Interviewer: The target is a bacterial carbohydrate-binding protein.

Target sequence: MRKKLIARDMKAESDNEESWLDLENLVQVEMSSEDEAYPIESALAAGTGPGWRAAEAGEQTLRLLFDQPQRIELIRLLFQVDDQERTQQFTLRWSPDGGATYHEIARQQYNFSAPDATQELETFRVDFDGVTALELQIIPDISGGNARASLARWAVA

Starting minibinder sequence: LKKERTYIALIKDEETGEITEQTVTAVPDEEDRIEFTSKSGIKMDVKAYKSKKQKSWMTTPGPDGEFKEWAHVWYDPNDEEDEQ

All structures and binding outcomes here are computed predictions, not laboratory measurements.

How does the binder mutation Glu31Arg fare?

Designer: It ranks worse than the starting design, which remains the parent. Glu31, in a binder loop, rests against the target's Thr123 and forms a salt bridge with its Arg125. The mutant cannot be placed on the target with confidence, so its contacts are unknown. A likely cause is that reversing the charge turns attraction to Arg125 into repulsion.

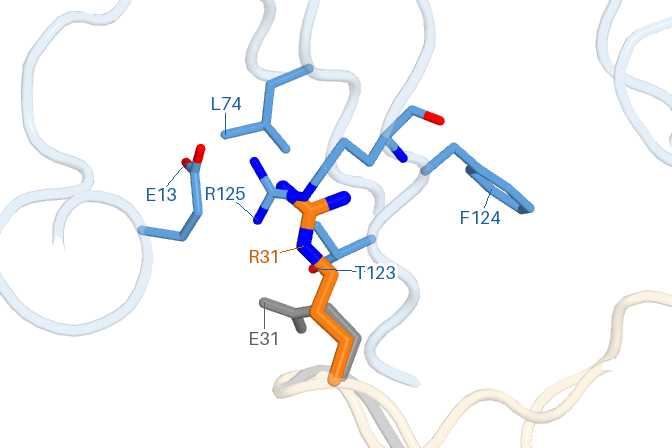
Glu31Arg is overlaid on the parent's pose, with the old side chain gray, the new one orange, and target residues including Thr123 and Arg125 blue. Here and below, any dashes link polar atoms that lie close in one sampled model; the description keeps to bonds found in a majority of the models.

Interviewer: What about Phe67Lys, in another binder loop?

Designer: The ranking is about the same, so the parent stays. Phe67 lies against the target's Glu104 and Arg107, whereas lysine finds no lasting partner. Elsewhere, binder Pro61 gains contact with Glu104 and binder Thr59 stops packing against Arg107. The aromatic ring seems dispensable in this parent.

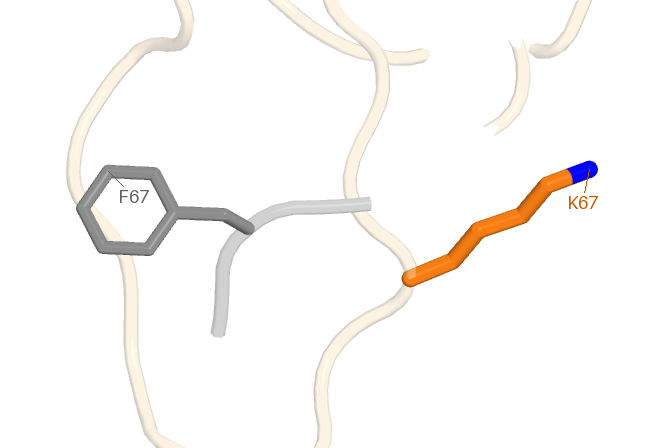
Phe67Lys is shown with the parent overlaid on the new pose and no target residue near enough to draw.

Interviewer: What does Thr59Ala do?

Designer: This mutant ranks better and becomes the parent. Position 59 sits in the binder's fifth strand, where its backbone hydrogen-bonds to the backbone of target Arg107. Alanine keeps that bond and gives up threonine's packing against Arg107. A smaller side chain may let the two strands settle together more easily.

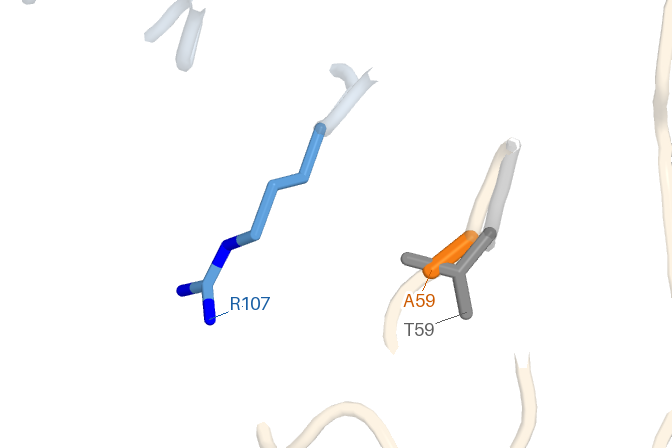
Thr59Ala is shown beside the target's Arg107.

Interviewer: And Glu31Asp?

Designer: It ranks level with the parent, and Glu31 is kept. The shorter aspartate loses contact with target Thr123 but preserves the salt bridge to Arg125. Together with the arginine result, that suggests charge matters more here than reach.

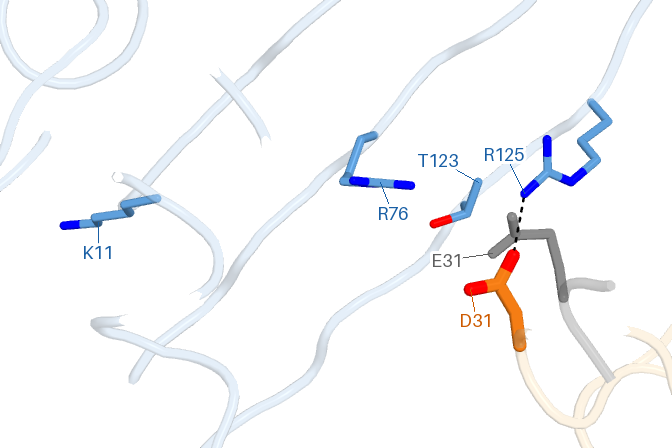
Glu31Asp appears with target residues Lys11, Arg76, Thr123 and Arg125.

Interviewer: How does Trp57Gln, in the fifth strand, compare?

Designer: It ranks worse, so tryptophan stays. Trp57 pairs backbone to backbone with target Gln109, while glutamine loses that bond and only grazes the target's Arg107 and Gln108. Either residue has the backbone atoms needed, so I infer that the large ring helps hold the strand in position.

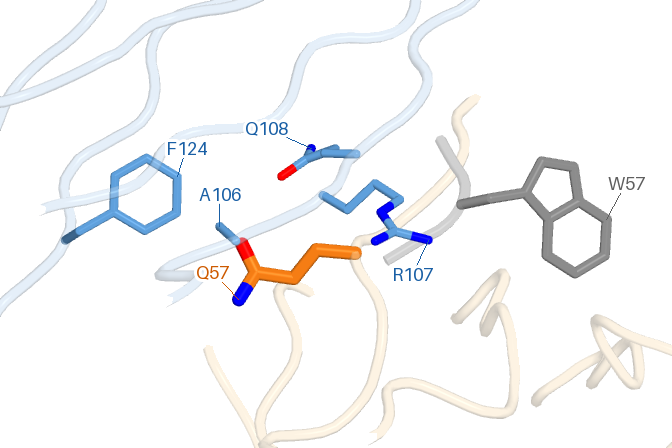
Trp57Gln is shown near target Arg107 and Gln108, with the parent overlaid on the new pose.

Interviewer: What happens with Gln54Phe and Met58Gln together?

Designer: The pair ranks far better, and both mutations are carried forward. In the loop before the fifth strand, Gln54 only brushes the target's Tyr110, Asn111 and Ala117, whereas phenylalanine settles against Ala117, a nonpolar partner suited to its ring. At strand position 58, glutamine lies against target Gln108 just as methionine does. The phenylalanine contact is the more visible change, but neither mutation appears alone, so the credit cannot be divided.

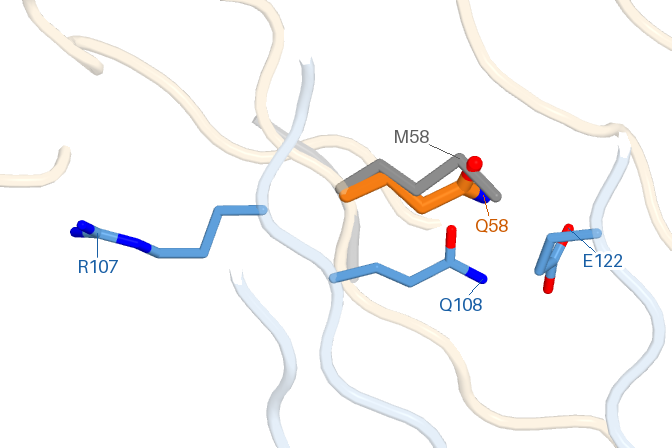
Met58Gln is shown with target residues Arg107, Gln108 and Glu122.

Interviewer: Where does Ser56Ala land?

Designer: It ranks better, making it the new parent. Ser56, in the fifth strand, hydrogen-bonds to target Gln108 and the backbone of Gln109, and leans on Tyr110. Alanine keeps only the Tyr110 contact, and binder Glu31 also loses its salt bridge to target Arg125. Those losses do not explain a gain. Perhaps a methyl group suits the neighbouring ring better, since burying a hydroxyl means stripping away its water.

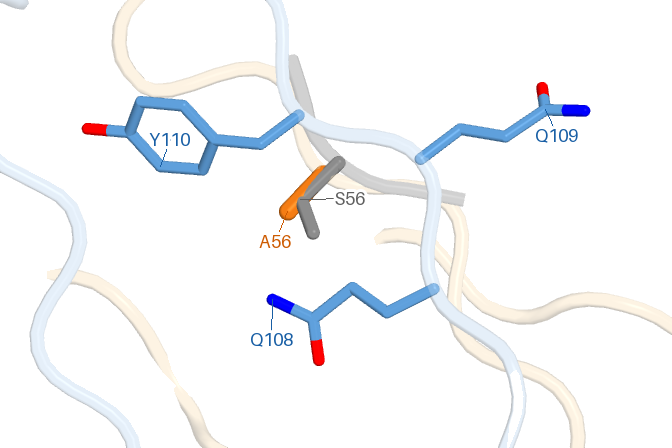
Ser56Ala appears alongside the target's Gln108, Gln109 and Tyr110.

Interviewer: What is the result for Ala59Arg?

Designer: It ranks far worse, and alanine stays. Arginine keeps the backbone bond to target Arg107, packs against it and forms a salt bridge with Glu104, but also brings its positive charge close to Arg107's. The binder's Pro61 and Phe67 lose contact with target Ile105 and Ala106, respectively, while binder Glu31 switches from target Arg76 to Arg125. Crowding and repulsion probably outweigh the added salt bridge.

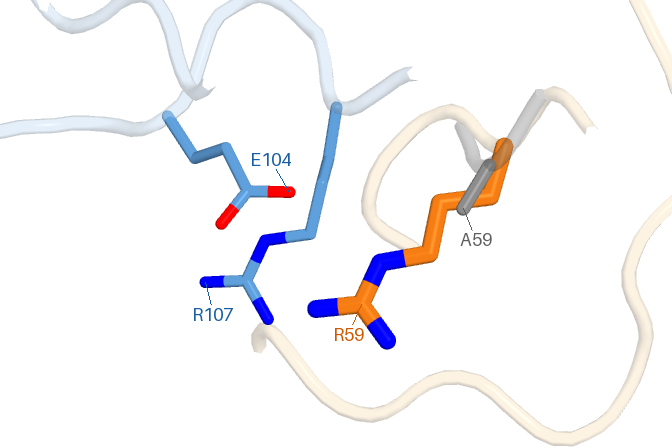
Ala59Arg is shown with the target's Glu104 and Arg107.

Interviewer: How about Tyr49His?

Designer: That mutant ranks far worse and is set aside. From a binder loop, Tyr49 hydrogen-bonds to the target's Gln108 and Glu122 and rests against Tyr110. With histidine, no reliable binding arrangement emerges. Although it is aromatic and can hydrogen-bond, histidine may be too short to reach the same partners.

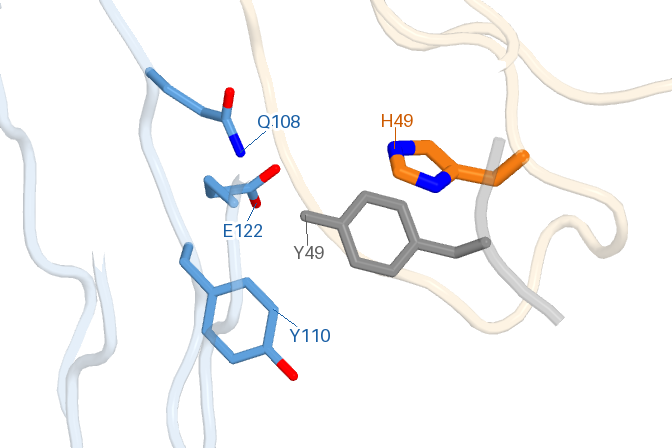
Tyr49His appears with target residues Gln108, Tyr110 and Glu122.

Interviewer: What comes of Phe67Tyr?

Designer: The rank is essentially unchanged, so the parent keeps phenylalanine. Both rings lie against the target's Glu104, Ala106 and Arg107, and tyrosine adds hydrogen bonds to Glu104 and the backbone of Ala106. These may merely replace bonds to water. As with lysine earlier, the position looks tolerant.

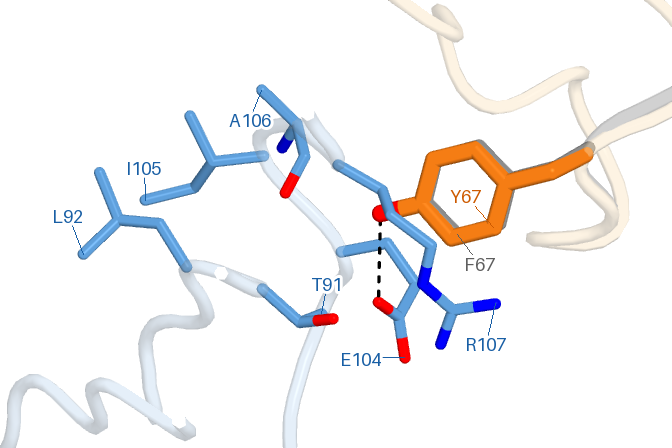
Phe67Tyr is shown among target residues including Glu104, Ala106 and Arg107.

Interviewer: And Gln58Thr, in the fifth strand?

Designer: It ranks far worse, leaving Gln58 in place. Threonine trades glutamine's packing against target Gln108 for a hydrogen bond to it. Binder Asp29 also gains a salt bridge with target Arg125, and binder Arg33 a hydrogen bond to the backbone of target Thr123. These gains do not account for the drop. Since methionine and glutamine both pack here, a longer side chain without a branch near the backbone may fit best.

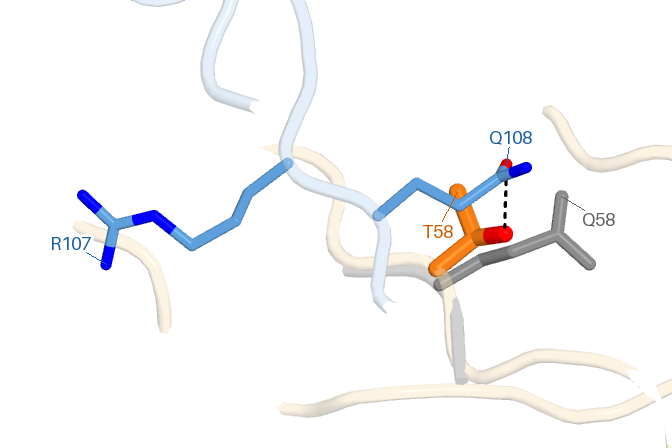
Gln58Thr is shown beside the target's Arg107 and Gln108.

Interviewer: How does Tyr49Arg rank?

Designer: Far worse than the parent, which is retained. Tyrosine's contacts with target Gln108, Tyr110 and Glu122 disappear, and the binder adopts a different pose in which Arg49 forms salt bridges with the target's Glu34 and Glu41. A flexible, charged chain apparently cannot replace the ring and hydroxyl at the original site.

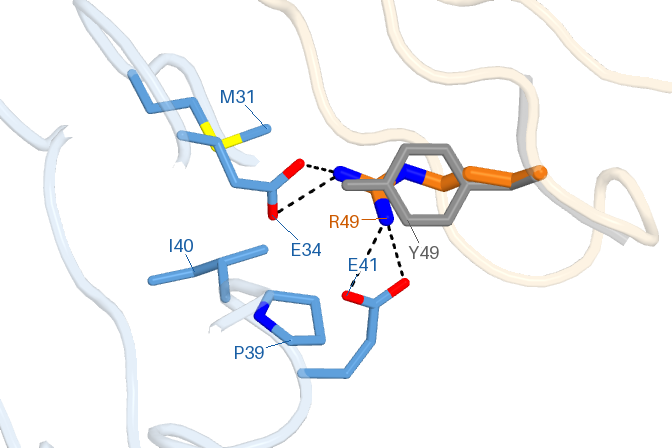
Tyr49Arg is shown near target Glu34 and Glu41, with the parent overlaid on the new pose.

Interviewer: What about combining Pro61Leu with Phe67Tyr?

Designer: Together they rank far worse, and neither is kept. Pro61, in a binder loop, touches target Glu104 and Ile105, but leucine holds only Glu104. Tyr67 retains just Arg107 among phenylalanine's partners. Farther away, binder Tyr49 loses its bond to target Glu122, and binder Phe54 shifts from target Ala117 to Asn111. The binder's Glu31 and Ala56 gain contacts with target Arg125 and Gln108, respectively. Because Phe67Tyr alone is neutral, suspicion falls on Pro61Leu or the combination, possibly because proline's rigidity shapes the loop.

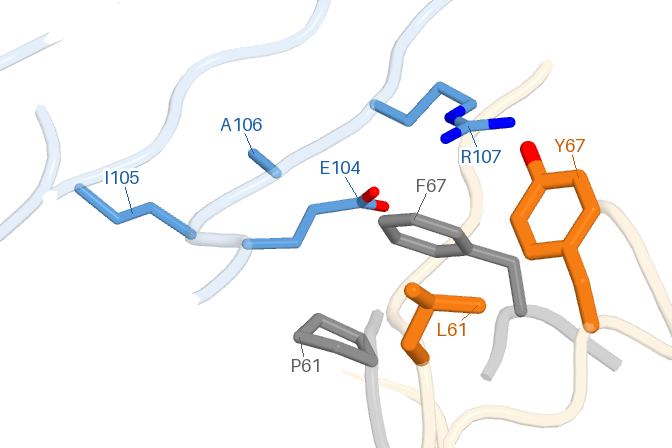
Pro61Leu and Phe67Tyr appear with target residues Glu104, Ile105, Ala106 and Arg107.

Interviewer: How does Ala59Trp do?

Designer: This one ranks far worse, so Ala59 remains. Tryptophan preserves the backbone bond and adds packing against target Glu104 and Arg107, but binder Phe67 loses its hold on target Glu104 and Ala106. The binder's Glu31, Phe54 and Ala56 change partners just as in the preceding mutant. With threonine, arginine and tryptophan all below alanine, the simplest reading is that this position has little room.

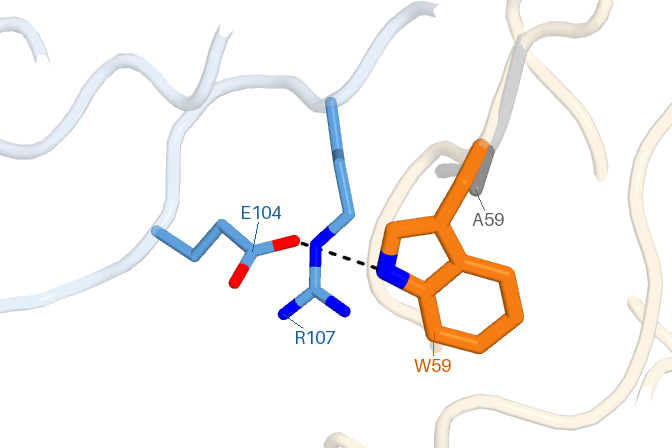
Ala59Trp is shown beside the target's Glu104 and Arg107.

Interviewer: And Tyr49Asn with Phe67Tyr?

Designer: The double mutant ranks far worse, and the parent stands. Its placement is too uncertain to say what replaces Tyr49's contacts with target Gln108, Tyr110 and Glu122, or Phe67's with Glu104, Ala106 and Arg107. Given that Phe67Tyr alone changes little, Tyr49Asn is the likelier cause, as asparagine lacks both the ring and the reach of tyrosine.

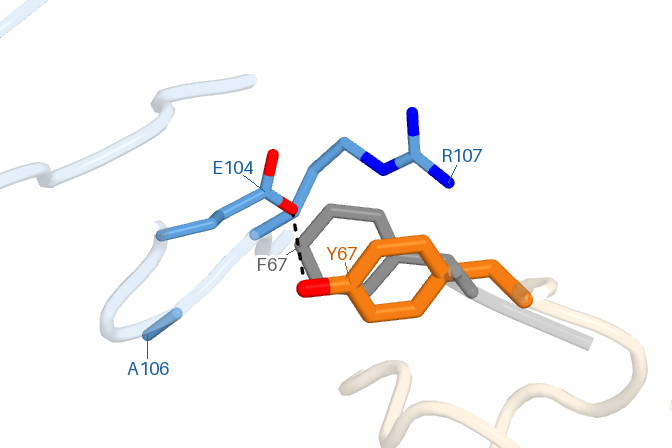
Phe67Tyr is shown with target residues Glu104, Ala106 and Arg107.

Interviewer: Which design ranks best overall?

Designer: The one carrying Gln54Phe, Ser56Ala, Met58Gln and Thr59Ala. It ranks far better than the start, and its interface is predicted with confidence.

Its sequence is: LKKERTYIALIKDEETGEITEQTVTAVPDEEDRIEFTSKSGIKMDVKAYKSKKFKAWQATPGPDGEFKEWAHVWYDPNDEEDEQ

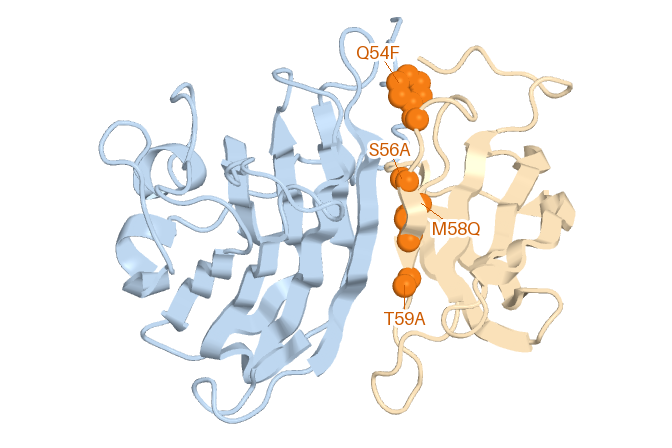
The whole final complex shows the target in pale blue and the binder in pale orange, with side chains that differ from the start as orange spheres.

Interviewer: What does this target want from a binder?

Designer: The predictions favor strand pairing, with the backbones of binder Lys55, Trp57 and Ala59 bonded to those of target Asn111, Gln109 and Arg107. Along that binder strand, they prefer small alanines at 56 and 59, tryptophan over glutamine at 57, and a longer side chain such as glutamine at 58 to lie against target Gln108.

Around the strand, they favor tyrosine at binder position 49, linking target Gln108, Tyr110 and Glu122, and an acidic residue at 31, near target Arg76 and Arg125. Binder Phe54 against target Ala117 and binder Pro61 against target Glu104 and Ile105 also belong to the preferred design, though the evidence for each comes from paired mutations. Binder position 67 is more forgiving.

The changes to avoid are bulk at 59, threonine at 58, arginine at 31 and replacement of Tyr49. An added hydrogen bond or salt bridge does not by itself improve predicted binding, which seems to depend more on how well the paired strands fit.